The target is a ferroxidase from Agaricomycetes.

Target sequence: MSKYHDLADESMDRLLESLEEIVENAEGAEDWEVDYSSGVLTLKVGEHGTYVINKQPPNMQIWLSSPTSGPKRYDYSNDNGGVWFYARDNKSLKNLLEEELKVILGNPVDVQA

Starting nanobody, numbered sequentially along the chain: EVQLVESGGGVVQPGGSLRLSCAASGFTFSSYKMYWYRQAAGIERELIAAINPIDFTYYVDSVKGRFTISRDNSENTMYLQMNSLRAEDTGLYYCARLNDLGQSFGLGDDDLSWGQGTLVTVSS

Predicted structure:
Amino acid sequence: MSKYHDLADESMDRLLESLEEIVENAEGAEDWEVDYSSGVLTLKVGEHGTYVINKQPPNMQIWLSSPTSGPKRYDYSNDNGGVWFYARDNKSLKNLLEEELKVILGNPVDVQA
Amino acid sequence: EVQLVESGGGVVQPGGSLRLSCAASGFTFSSYKMYWYRQAAGIERELIAAINPIDFTYYVDSVKGRFTISRDNSENTMYLQMNSLRAEDTGLYYCARLNDLGQSFGLGDDDLSWGQGTLVTVSS
Repeated sequence: MSKYHDLADESMDRLLESLEEIVENAEGAEDWEVDYSSGVLTLKVGEHGTYVINKQPPNMQIWLSSPTSGPKRYDYSNDNGGVWFYARDNKSLKNLLEEELKVILGNPVDVQA
Repeated sequence: EVQLVESGGGVVQPGGSLRLSCAASGFTFSSYKMYWYRQAAGIERELIAAINPIDFTYYVDSVKGRFTISRDNSENTMYLQMNSLRAEDTGLYYCARLNDLGQSFGLGDDDLSWGQGTLVTVSS
């Protein structure tokens, strides 16, 4: 059994659920869409573009393509009870998305990952 | 200078077992992702297993359940335990280190530092 797949699948599921909540309820997200299939999550954020978030099992990472800030490569860190962290920008996947989606929506959002 | 030296290859019958070692030097071994690749004659190298600094592991489907990657940071050594060997496992086995501490976009030949390989032959 792979620890990576267990942790990454749990994180992708939490991410999907929290993004679905945002798409359904957040003011300004009326034309947003989220989809998750075969380890690849897409979040269309209207005219701002599309986030692509996917598992990368050979690297044991989660990868993100942001239409705003470009590519990110997250490693799992045991700090703070476990987060997907990117050392180059010193941010977690959760924090990156919360910061960028807040700018797009004009209001804070809660992202789980 | 990064050095990776594989050992433990040999000739074994189908169903047999081998344990490969990769002795590492010239870098902080515990901080890097490490990989096993193999190369059959006339074919490009293929990734078979990976391990990261917190002992997460990855295996391709063809070796899952038969091969086990591990590391011993006190000995600066990575291992590959190969069980239930098959003729298609024949090839040159390389250990590799990811050069960027997990921040690389890919696993191309330029993203990795390579050992010289150890030959595994599975034949009846």

All structures and binding outcomes here are computed predictions, and none has been measured.

## Mutant 1: I54Y

The CDR2 swap I54Y is predicted to diminish binding. The binder's isoleucine rests against Y76, on a target strand. The tyrosine mutant cannot be placed reliably, so a poor fit for the larger ring is only an inference. The starting design remains the incumbent.

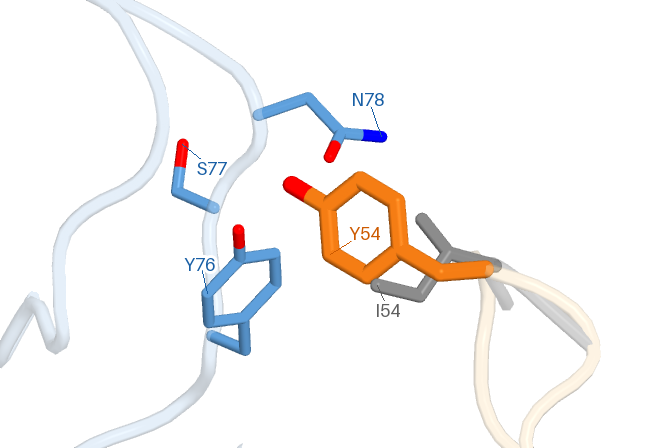
I54Y near target Y76, S77 and N78, with the old side chain gray, the new one orange and target residues blue. Here and below, any dashes link polar atoms that lie close in one sampled model; a bond that most other predictions lack is treated as absent in the text.

## Mutant 2: F56Y

F56Y, also in CDR2, is strongly disfavored by the calculation. The binder's phenylalanine nestles between target helix residues K3, Y4 and L7 and strand residues M60 and Y76. No dependable pose emerges with tyrosine, perhaps because its hydroxyl is costly to bury in this largely nonpolar patch.

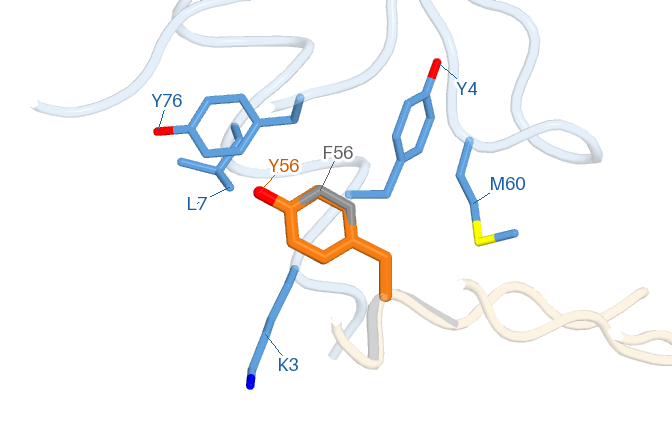
F56Y laid onto the earlier pose, with target K3, Y4, L7, M60 and Y76.

## Mutant 3: F105G

F105G in CDR3 gives a far better predicted binder. The phenylalanine lies against target P71 and R73, whereas the glycine makes a backbone hydrogen bond to target N59. Shedding the ring and gaining backbone freedom may let the loop settle more comfortably. This mutant becomes the incumbent.

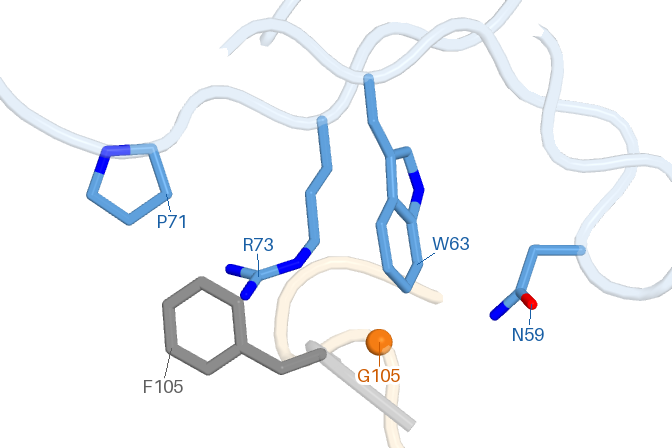
F105G with target N59, W63, P71 and R73.

## Mutant 4: T57S

The calculation disfavors T57S in CDR2. Threonine only grazes target S2 and M60. Serine makes a backbone hydrogen bond to S2, but the neighboring binder residue F56 loses contact with M60. The threonine methyl may help hold the loop in shape, and T57 stays.

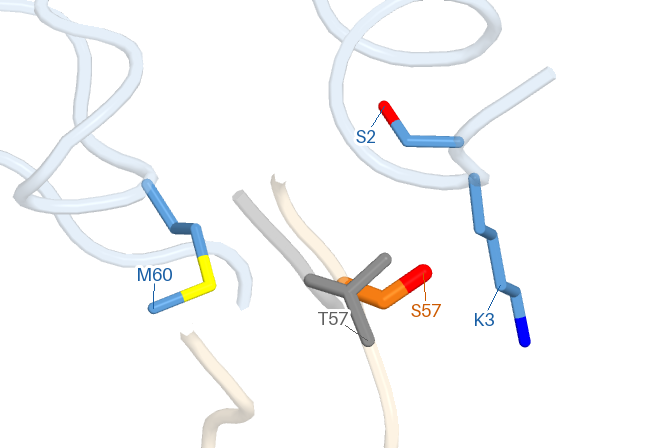
T57S with target S2, K3 and M60.

## Mutant 5: I54W

With I54W in CDR2, predicted binding diminishes sharply. Tryptophan leans on target S77 instead of Y76, and binder F56 loses touch with target Y4 and M60. Together with I54Y, this suggests that a large aromatic fits poorly here and can unsettle its neighbors.

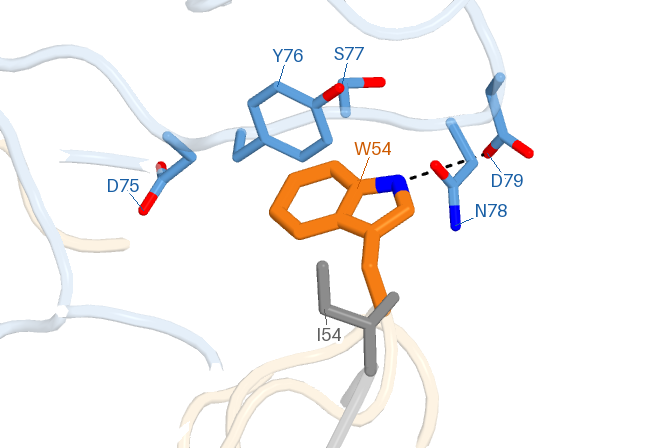
I54W beside the target stretch from D75 to D79.

## Mutant 6: N52Y

N52Y in CDR2 makes a far poorer predicted binder. The compact asparagine sits against target M60, while the mutant has no trustworthy pose to compare. A tyrosine ring may simply need more room than this spot offers.

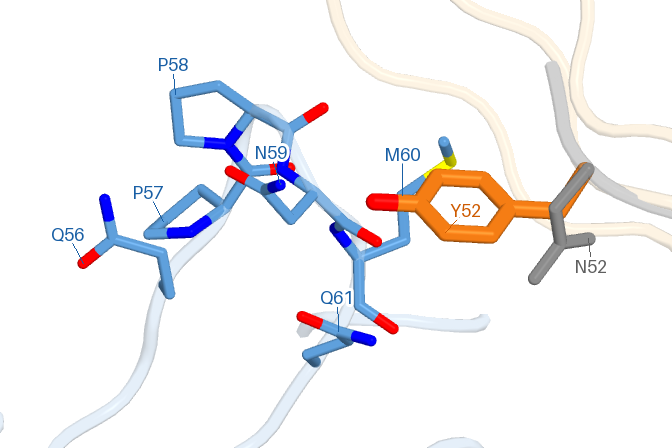
N52Y laid onto the earlier pose, with target Q56 through Q61.

## Mutant 7: L107I

The CDR3 swap L107I is heavily disfavored by the calculation. Leucine fits against target P58 and N59, in a short helix, but isoleucine keeps no consistent contact. The hydrogen bonds from binder Y35 to the P58 backbone and from the binder's G105 backbone to N59 also disappear. Both side chains are hydrophobic and equal in size, so the position of the branch probably matters.

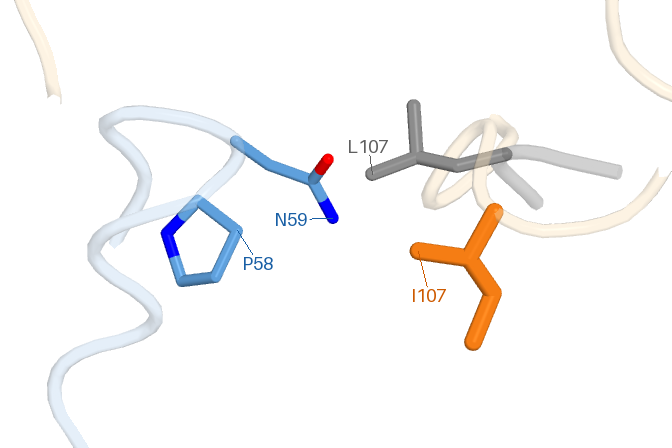
L107I with target P58 and N59.

## Mutant 8: L101N

L101N in CDR3 is predicted to boost binding. Leucine just brushes target D75, and asparagine lightly meets both Q61 and D75. Elsewhere, binder Q103 gains contact with target Y86, while binder G105 loses its hydrogen bond to target N59. A small amide may suit these polar strand residues better than leucine, though the contacts are faint. The swap joins F105G in the incumbent.

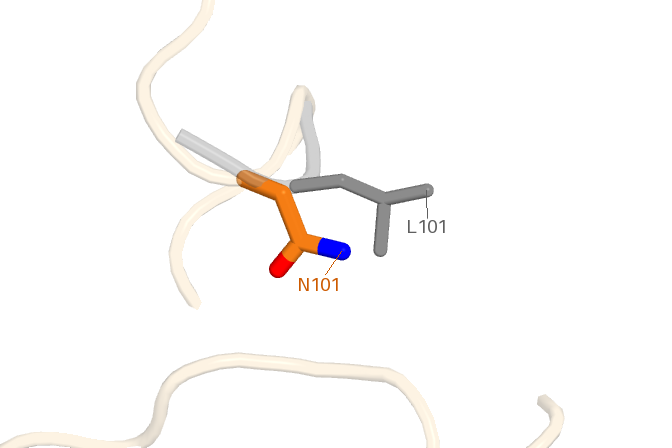
L101N, with no target residue close enough to be drawn.

## Mutant 9: F56K

F56K in CDR2 is predicted to diminish binding greatly. Phenylalanine contacts target K3, Y4, L7, M60 and Y76, whereas the lysine mutant finds no reliable placement. As with F56Y, the likely trouble is a polar group in a mostly hydrophobic site, now compounded by a charge and the loss of the ring.

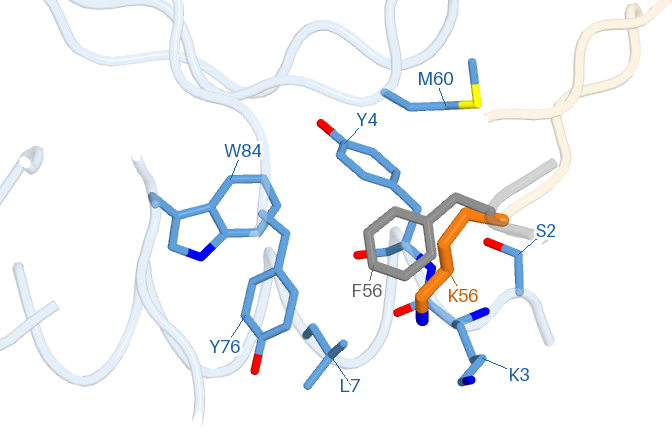
F56K laid onto the earlier pose, among target residues including Y4, L7, M60, Y76 and W84.

## Mutant 10: Y35D

Y35D in CDR1 yields a poorer predicted binder. Tyrosine hydrogen-bonds to the backbone of target P58, but aspartate holds no lasting contact, and the pose shifts. Binder K33 now bonds to that backbone and lies against target N59 and M60, giving up its hydrogen bond to the N59 backbone and its salt bridge with target D75. Binder Q103 also loses a backbone hydrogen bond to target R73. Aspartate, short and lacking a hydroxyl donor, seems unable to stand in for tyrosine.

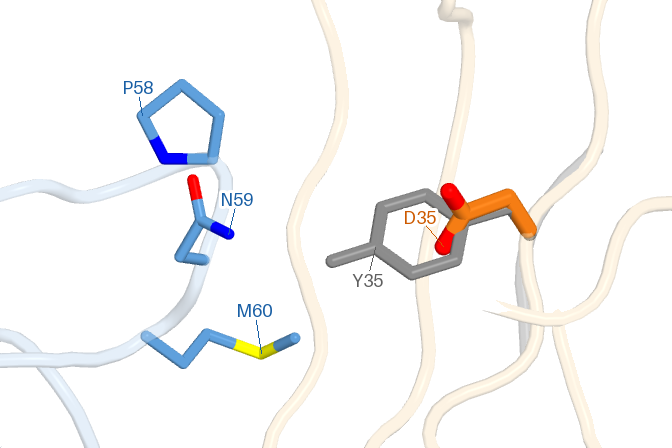
Y35D with target P58, N59 and M60.

## Mutant 11: N52E

The calculation strongly disfavors N52E in CDR2. Asparagine contacts target M60, but the glutamate mutant's placement is too uncertain to interpret. Both replacements tried here are larger than asparagine, which suggests limited space. A negative charge near target D75 could add to the cost.

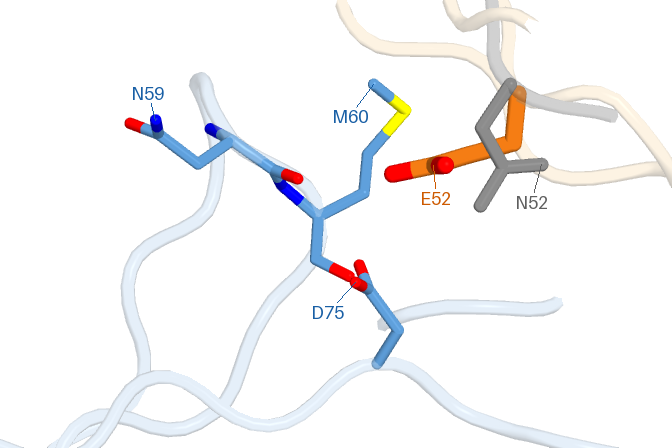
N52E laid onto the earlier pose, with target N59, M60 and D75.

## Mutant 12: S104L

A much poorer predicted binder results from S104L in CDR3. Serine makes a backbone hydrogen bond to R73 on a target strand, while leucine merely skims target R73 and R88. Binder Q103 also loses its own backbone bond to R73 and its contact with target Y86. The added bulk plausibly keeps the loop from lying close to the strand.

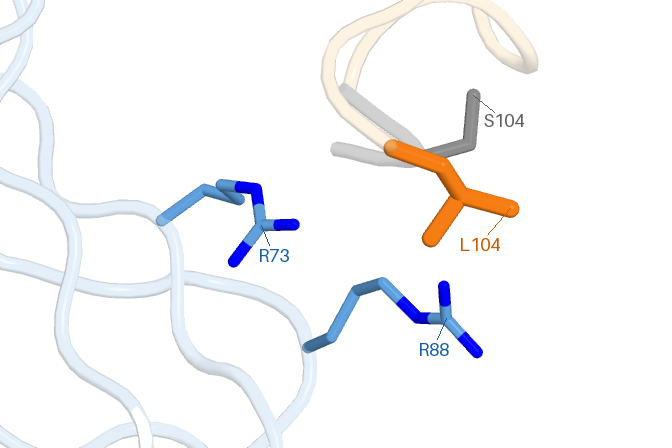
S104L with target R73 and R88.

## Mutant 13: L112F

L112F in CDR3 is favored by the calculation. Neither side chain makes sustained contact with the target. However, binder Q103 gains a hydrogen bond to the backbone of target R88 while leaving Y86, and binder G105 regains its backbone bond to target N59. The benefit appears indirect, perhaps through better support of the loop. The incumbent now carries F105G/L101N/L112F.

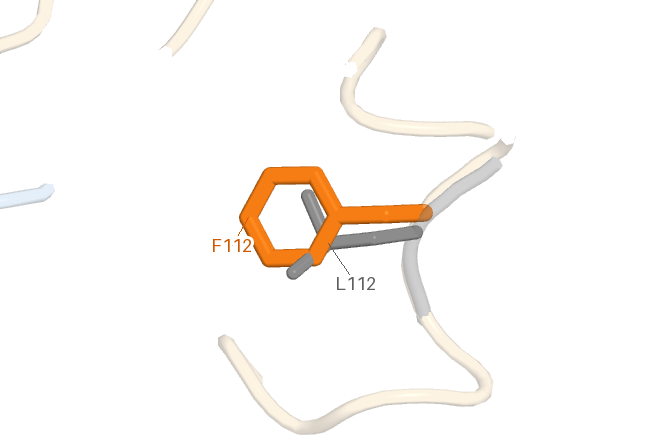
L112F, with no target residue near enough to be shown.

## Mutant 14: Q103G

Q103G in CDR3 leaves predicted binding about the same. Glutamine lies along R88, in a target loop, and hydrogen-bonds to its backbone. Glycine instead makes a backbone hydrogen bond to target R73. The exchange seems roughly even, and the incumbent keeps Q103.

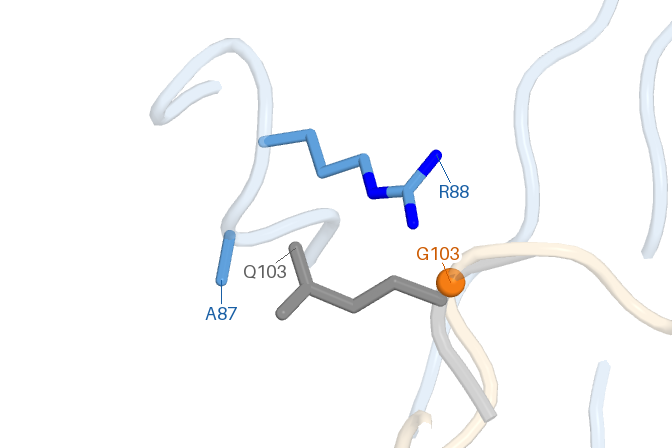
Q103G with target A87 and R88.

## Mutant 15: L107K

Predicted binding diminishes steeply with L107K in CDR3. Leucine's contacts with target P58 and N59 vanish, and lysine finds no stable partner. Binder K33 and G105 lose their hydrogen bonds to N59, and binder Q103 loses its bond to target R88. In return, K33 rests against N59, binder Y35 hydrogen-bonds to it, and Q103 meets target Y86, apparently without compensating. Taken with L107I, this points to a need for leucine's particular nonpolar shape.

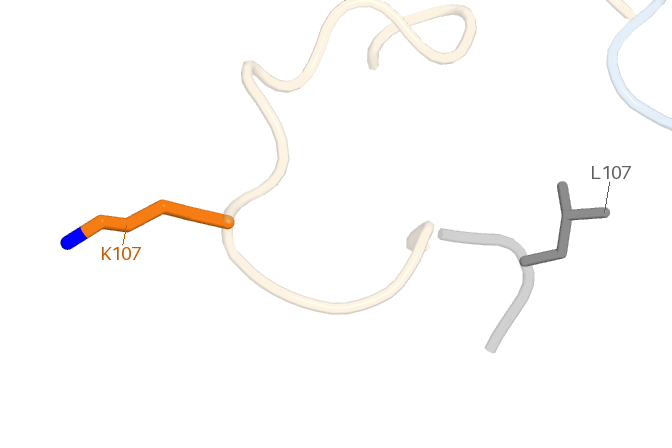
L107K with the old binder laid onto the new pose and no target residue close enough to be drawn.

## Mutant 16: Q103T

The calculation is essentially indifferent to Q103T in CDR3. Threonine gives up glutamine's hydrogen bond to the backbone of target R88 but stays against that residue, adding contact with target Y86 and a backbone hydrogen bond to target R73. As with glycine, different contacts seem to serve equally well, and the swap is not carried forward.

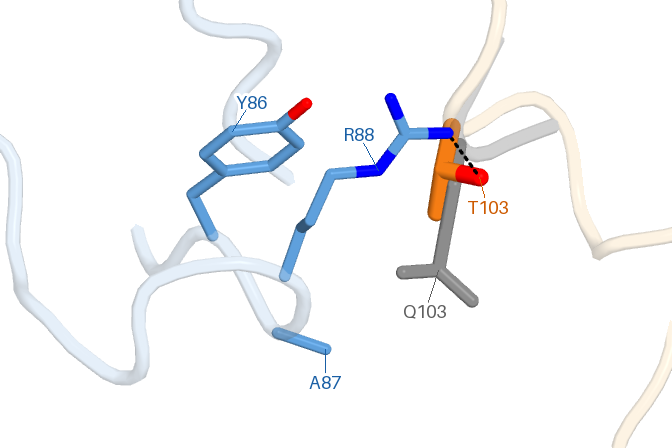
Q103T with target Y86, A87 and R88.

## The final incumbent

The best design in the series is L101N/F105G/L112F, a far better predicted binder than the start, with a confidently modelled interface.

Final sequence: EVQLVESGGGVVQPGGSLRLSCAASGFTFSSYKMYWYRQAAGIERELIAAINPIDFTYYVDSVKGRFTISRDNSENTMYLQMNSLRAEDTGLYYCARLNDNGQSGGLGDDDFSWGQGTLVTVSS

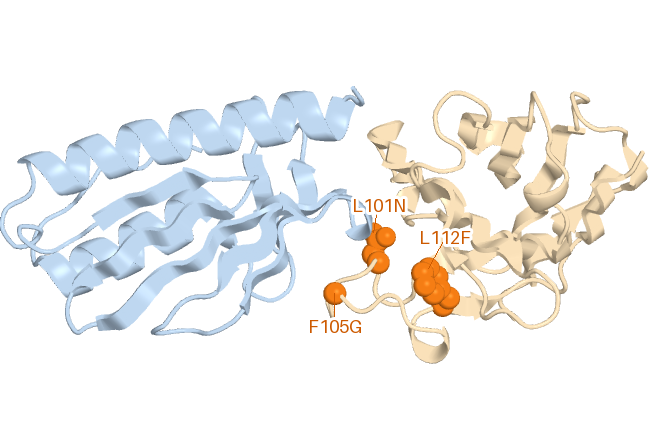
The whole final complex, with the target pale blue, the binder pale orange and the side chains changed by L101N/F105G/L112F as orange spheres.

## What this target wants from a binder

In CDR2, the predictions favor a nonpolar ring at binder position 56, set among target K3, Y4, L7, M60 and Y76. Around it, they prefer compact N52 against target M60, aliphatic I54 against target Y76, and threonine over serine at 57.

At the target's short helix, they favor leucine at binder position 107 and a tyrosine at 35 that reaches the target's P58 backbone. Binder K33 links the target's N59 backbone and D75, binder A50 meets target M60, and binder Y58 covers target P57 and P58, although no swap tests these positions.

Elsewhere in CDR3, the predictions favor small residues at 104 and 105, whose backbones bond to target R73 and N59. Asparagine at 101 and phenylalanine at 112 help with little or no direct contact, and 103 accepts glutamine, glycine or threonine.

They argue against bulk at binder positions 52, 54, 104 and 105, a hydroxyl at 56, and the charges tried at 35, 52, 56 and 107. Even conservative swaps at 56 and 107 carry a large predicted cost.